The target, a DNA-binding domain-containing protein: MSLGKNPAHLCMVGGKSPRQQMWEVIRANREEFTVYRVARRSNQHDKTVEKYVACLRLGGYVEAIRGFKRGEEVVFQLVRDNGVEAPNLNADGKPSQQGYTTEAVWRTLRILGPATPEQIAASVAASGTTVSPSTVQRYFIDLQNAGYLTRNGRHYALKPGRYTGPRPPIVQRETRRQVYDPNLTRSCGVRTAKYQPQPGVVRGALPQAGVSDTEENNESGG

The starting design, a 65-residue minibinder: MEEELRKKLEKIAEKYKYVSERDFKHMLALLLVLVKRGMSVDKALKIIDKVMREEDEYYEKEFNQ

Predicted complex (target, then binder):
């Protein structure tokens, strides 16, 4: 059983999300639709529809087929219909489980080859996202320690054969929660907890719900 | 020069389904960096075409599963 998600038919009566409502109208008008028509038929604001259709286009689900000249309303066609459930996409049309900033950093390494953190940050800015050189350098140090990069001076490069695909490797951290008692000058209670990502670094998965009693024991102060 | 490179990159990107507008802007910026560093336009375009193709193939699989 999927956690927290039902097929669209189980959410149909009065409970369909705006994304699901727009998707159903698009599927019903697969040969031709416009943002205006979808907005009217789905009872969603034009800007909401516009954003979702842009995501669908970037994700390869719809294509513009007419309206390429200024002043013309763009007409779209549904070209990939993966079923009744609306695709859940981020703003660039990719599955919502990865951050674009880190993806841009990773892509920049592939294309530029050896680069300094400053060169990476400057190149990423052109994509409309921002990352500091120090954030890039921390990421690169972690990737180097994990065996993905070599360093020569201030330049980092992918090791040959270590490109694993377009999804950037995700830095994962563990933290320990301890109670420090200054009256006793000691700590007790150790717990490994999920780490919140730093800006510009994306974890690949949401915090995992563990069935281990380790979290309860650590939280109880040992 | 930049406009000519943009048009060439647009033609390349037309082959690919999953190159977003944001991806395109980023790769155009990288193309310009490569050329400014002295790489020939043809070689720089081949590098970016290869990257676009590999990303497109990956997302084709991702979106069709």
């Amino acid at each position: 059983m999927s956690l927290g998600k039902n097929p669209a038919h189980l959410c149909m009566v009065g409970g369909k999300s705006p994304r699901q409502q727009m998707w159903e109208v698009i599927r019903a008008n697969r040969e031709e639709f416009t943002v205006y028509r979808v907005a009217r038929r789905s009872n969603q604001h034009d800007k909401t529809v516009e954003k979702y259709v842009a995501c669908l286009r970037l994700g390869g689900y719809v294509e513009a087929i007419r309206g390429f000249k200024r002043g013309e309303e763009v007409v779209f066609q549904l070209v990939r219909d993966n079923g009744v459930e609306a695709p859940n996409l981020n703003a660039d049309g990719k599955p919502s489980q990865q951050g674009y900033t880190t993806e841009a950093v990773w892509r920049t390494l592939r294309i530029l080859g050896p680069a300094t953190p400053e060169q990476i940050a400057a190149s990423v800015a052109a994509s409309g996202t921002t990352v500091s050189p120090s954030t890039v350098q921390r990421y690169f140090i972690d990737l180097q320690n994990a065996g993905y990069l070599t360093r020569n001076g201030r330049h980092y490069a992918l090791k040959p054969g270590r490109y694993t695909g377009p999804r950037p490797p995700i830095v994962q951290r563990e933290t320990r929660r301890q109670v420090y008692d200054p009256n006793l000058t000691r700590s007790c209670g150790v717990r490994t907890a999920k780490y919140q990502p730093q800006p510009g670094v994306v974890r690949g998965a949401l915090p995992q719900a563990g069935v281990s009693d380790t979290e309860e024991n650590n939280e109880s102060g040992g | 020069m930049e406009e000519e490179l943009r048009k060439k990159l647009e033609k390349i990107a037309e082959k690919y389904k999953y190159v977003s507008e944001r991806d395109f802007k980023h790769m155009l910026a990288l193309l310009l960096v490569l050329v400014k560093r002295g790489m020939s336009v043809d070689k720089a375009l081949k590098i970016i075409d290869k990257v676009m193709r590999e990303e497109d193939e990956y997302y084709e699989k991702e979106f069709n599963q």

The site is mostly helical. Target A104, T108, I111 and L112 offer a largely nonpolar surface, bordered by R107, R110, S123 and S127, with P166 and R167 on a loop. The binder meets it with its second and third helices. All structures and binding effects here are computed, not measured. Each candidate makes its swaps in the template, the best design so far.

L30F+F63I, placed in the starting template, shifts predicted binding unfavorably. Binder L30 lies against target T108, I111 and L112, whereas phenylalanine leaves T108 and L112 and reaches toward A104, R107 and S127. The binder moves, and its H26 loses a hydrogen bond to target T108, suggesting crowding. Binder I63 also finds target C11 and M12, so the ring's effect is not isolated.

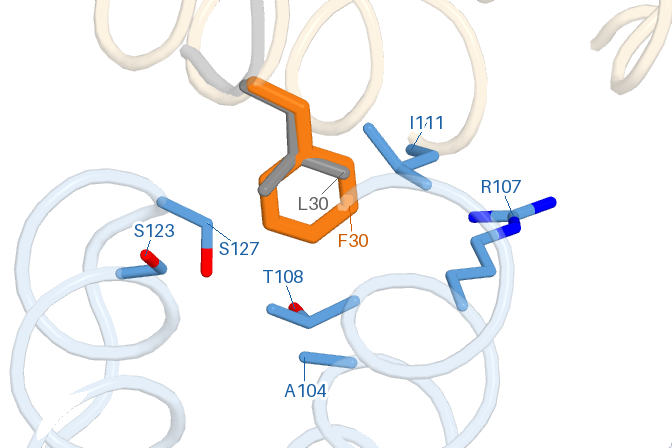
L30F near target A104, R107, I111 and S127, with the old binder overlaid on the new pose, the old side chain gray, the new one orange and target residues blue. These views use one predicted model apiece and draw its polar contacts as dashes; the text counts only contacts that most of the models share.

Engineered into the template, L30K+F63L roughly preserves predicted binding. Lysine keeps contact with target T108 and I111 and hydrogen-bonds to T108 and S123, perhaps offsetting the lost L112 contact. Binder L63 only grazes the target. The template stays.

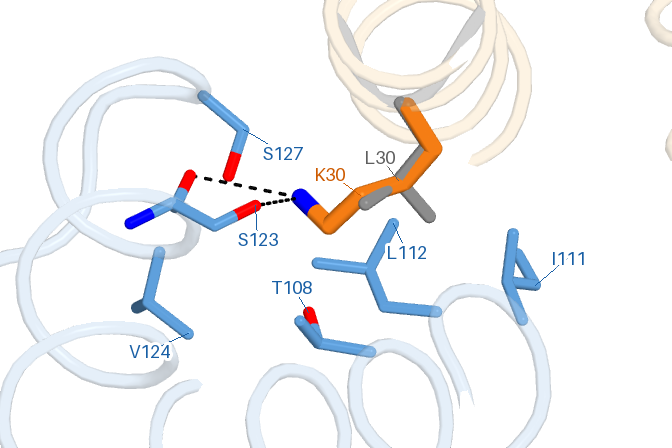
L30K among target T108, I111, L112 and S123, with the old binder overlaid.

The modelled effect of R22S+I47P is a design comparable to the template, which stays. Serine touches target Y100 as arginine did and adds a backbone hydrogen bond, so a long side chain seems unnecessary there. Proline, usually costly in a helix, skims target I111 just as isoleucine did.

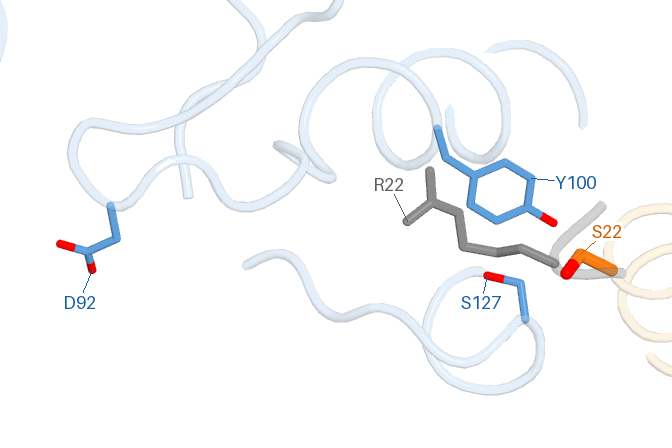
R22S beside target Y100.

For H26Q+Y59W, predicted affinity improves on the template. Glutamine retains histidine's hydrogen bonds to target R107 and T108 and adds one to the backbone of A104. Tryptophan extends tyrosine's contact with target P166 to V84 and R167. Either the flexible amide or the broader ring could be responsible, and both carry forward.

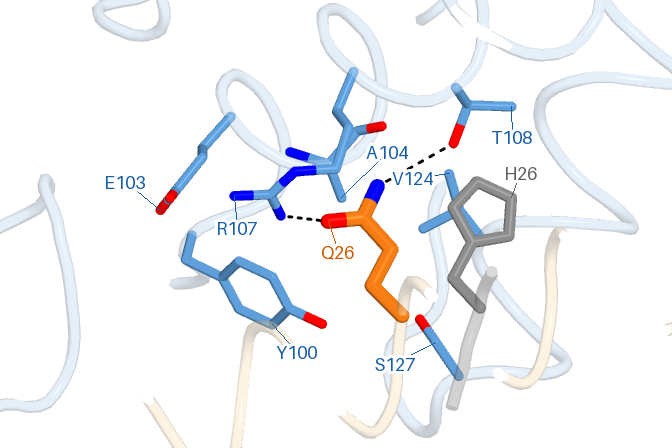
H26Q among target A104, R107, T108 and S127.

With R37M+I47F in place, the binder is predicted to match the template. Methionine, like arginine, only brushes target L112, while phenylalanine rests more fully against target I111. Binder E55 loses a salt bridge to target R110, which may cancel any gain. Neither swap is kept.

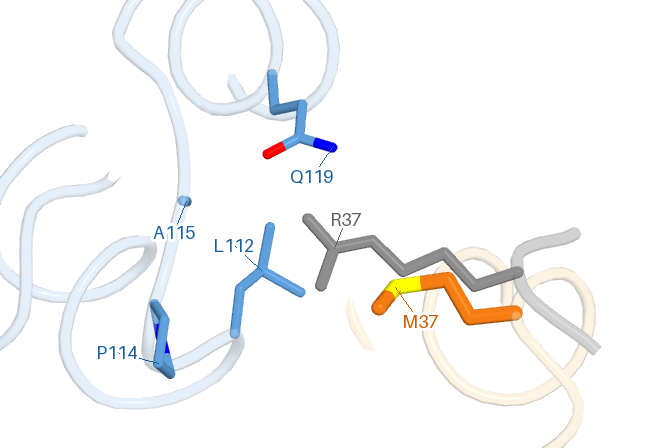
R37M near target L112, P114 and Q119.

L30F+E54K moves computed binding in the wrong direction. Phenylalanine again spreads toward target A104 and S127, and binder Q26 loses its hydrogen bonds to A104 and T108, echoing the earlier crowding. Lysine also removes binder E54's salt bridge with target R110. Both are plausible costs, and the template stands.

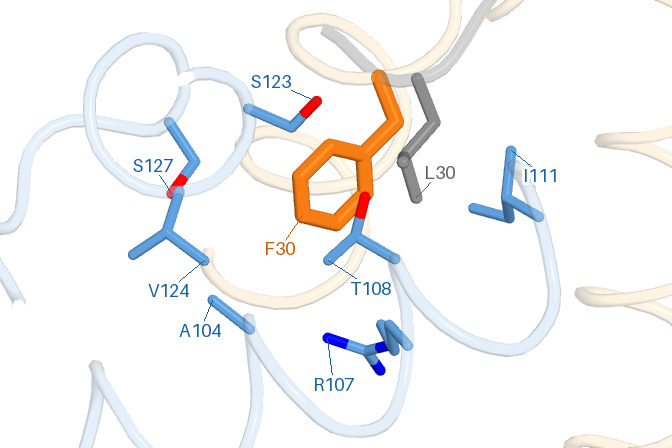
L30F among target A104, R107, T108, I111, S123 and S127.

Introducing E62V+F63Y tightens predicted binding. Valine gives up a salt bridge with target R167 and touches K16. Binder position 63 moves from target R27 and A28 to Q20 and V84, hydrogen-bonding to Q20 as phenylalanine could not. The pose also shifts, bringing binder L34 and I47 onto target I111, so the gain may be distributed. This becomes the template.

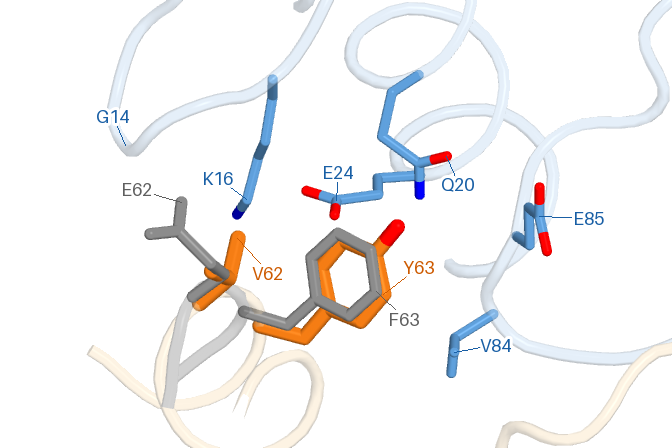
E62V+F63Y near target K16, Q20 and V84, with the old binder overlaid.

The effect of K25M+R37E is weaker predicted binding, and the pair is dropped. Binder position 25 is marginal with either side chain. Glutamate loses arginine's light touch on target L112, P114 and Q119, and binder V33 leaves L112. Since methionine was tolerated at 37, a shorter, acidic side chain may suit this edge poorly.

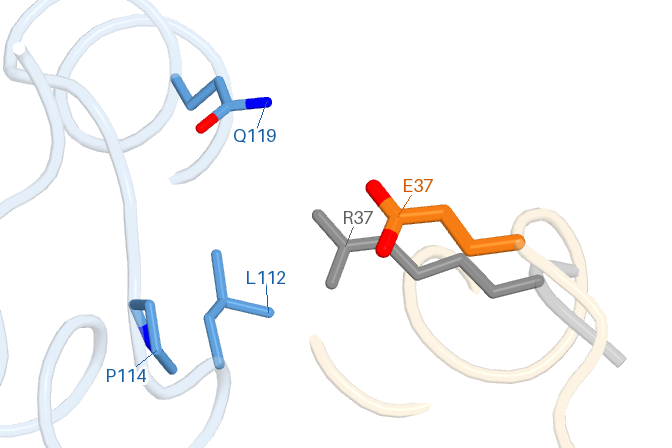
R37E near target L112, P114 and Q119.

D23W+Y58T shows no real departure from the template in predicted affinity and is not adopted. Tryptophan stays against target R107 without aspartate's salt bridge or its hydrogen bond to Y100, but it also removes a negative charge near target E103. Threonine keeps target P166 and loses R167. A new salt bridge from binder R22 to target E103 may compensate.

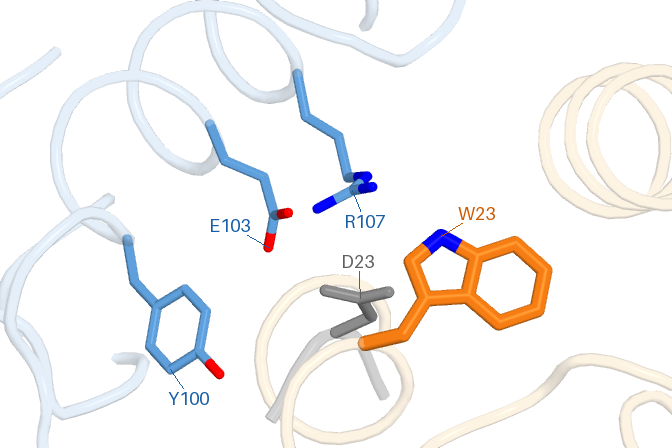
D23W near target Y100, E103 and R107.

Carrying R22Y+Y63K, the binder appears in the model to equal the template, which remains. Tyrosine at 22 meets target Y100, as arginine and serine do. Lysine at 63 trades target Q20 and V84 for N82, suggesting that the Q20 hydrogen bond is dispensable.

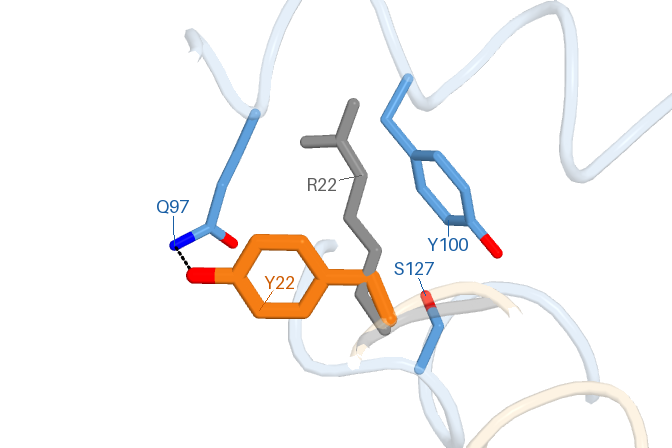
R22Y beside target Y100, with the old binder overlaid.

Q26N+L30A shifts predicted binding favorably, although both side chains shrink. Asparagine keeps the hydrogen bonds to target R107 and T108 but loses the one to A104, and alanine touches only target I111. In the altered pose, binder A29 meets target A126 and S127, and binder R37 hydrogen-bonds to target Q119. Less bulk may let the helix seat better. Both swaps enter the template.

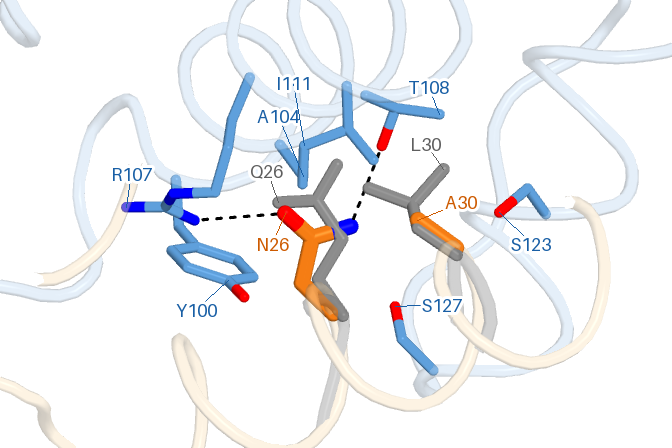
Q26N+L30A near target A104, R107, T108 and I111, with the old binder overlaid.

Built into this template, I48E+Y58A loosens modelled binding. Glutamate still touches target I111, but places a charge against a nonpolar side chain. Alanine loses tyrosine's contact and hydrogen bond with target R167, and binder W59 slips off P166. Threonine at 58 was tolerated earlier, which casts some suspicion on the glutamate without isolating it.

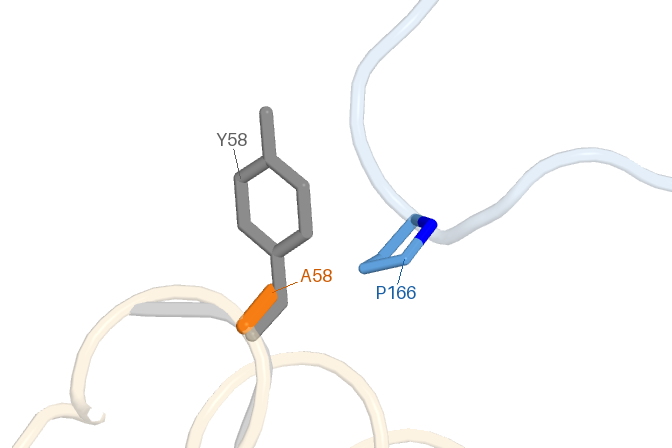
Y58A beside target P166.

Computed binding for D23N+A30K is reduced relative to the template. Asparagine replaces the salt bridge to target R107 with a hydrogen bond. Lysine again bonds to target T108 and S123, but the pose changes and binder N26 loses A104 and its bond to R107. Lysine looked neutral in place of leucine; in place of alanine, it may restore unhelpful bulk. Neither swap survives.

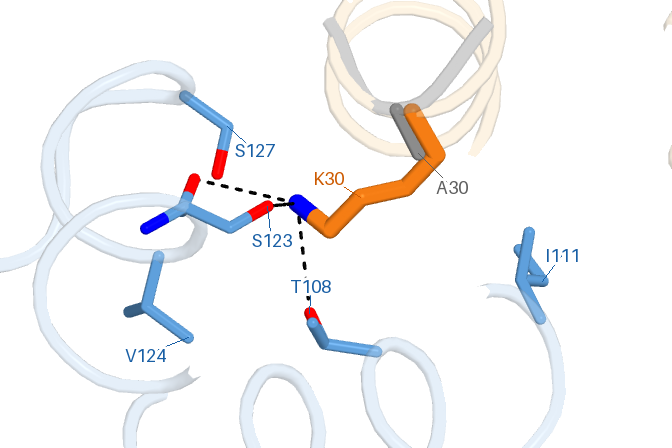
A30K among target T108, I111 and S123.

Predicted affinity for N26V+Y58W declines from the template, which is retained. Valine touches target A104, R107 and S127, but its side chain cannot make the hydrogen bonds to R107 and T108 that histidine, glutamine and asparagine all supply. That is a likely cost, though tryptophan also abandons target R167 for T164 and G165.

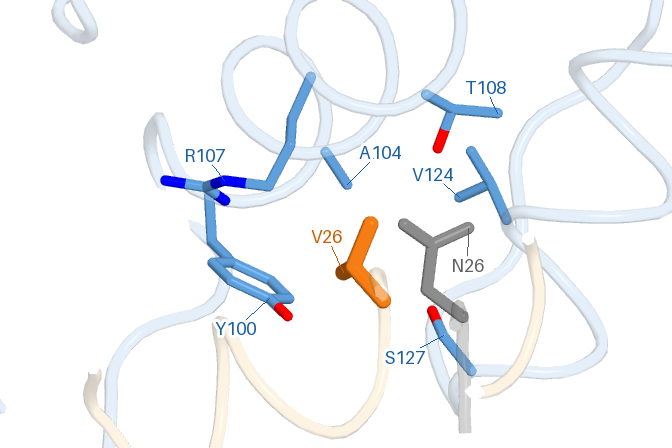
N26V among target A104, R107, T108 and S127.

With K17D+D23Q, the binder is expected to perform much like the template, so the pair is not kept. Binder position 17 lies in a loop with no lasting target contact. Glutamine touches target R107 without the salt bridge, while binder R22 pairs with target E103. As with tryptophan at 23, lost attraction may be balanced by relieved repulsion.

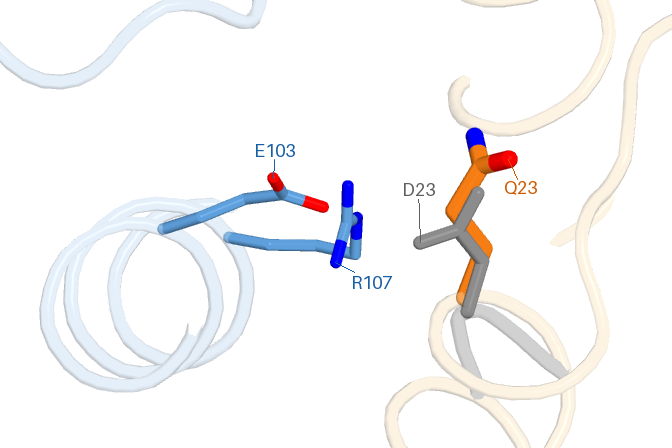
D23Q near target E103 and R107.

The best design overall carries H26N+L30A+Y59W+E62V+F63Y: MEEELRKKLEKIAEKYKYVSERDFKNMLAALLVLVKRGMSVDKALKIIDKVMREEDEYWEKVYNQ

Its predicted binding is far better than the starting design's, and its modelled interface is confident. Binder V62 and Y63 are not among its final interface contacts, so their contribution remains uncertain.

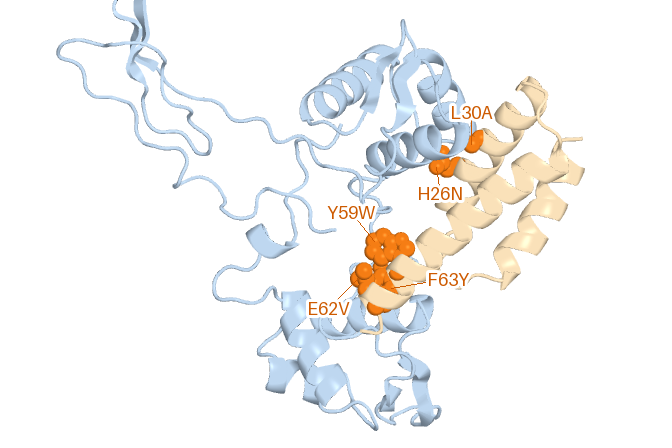
The whole final complex, with the target pale blue, the binder pale orange and side chains that differ from the start as orange spheres.

For this target, the predictions favor a compact hydrogen-bonding side chain at binder position 26, facing target R107 and T108, together with a small residue at 30. Nonpolar binder residues at 33, 34, 48 and 51 cover target I111 and L112, while acidic 54 and 55 pair with target R110 and R107. Binder Y58 and W59 lie against target P166 and R167, and binder R37 reaches target Q119. Binder positions 22, 23 and 47 appear more forgiving. Although every swap comes with a partner, the predictions argue against an aromatic ring at 30, a nonpolar residue at 26, alanine or tryptophan at 58, acids at 37 or 48, and a positive charge at 54.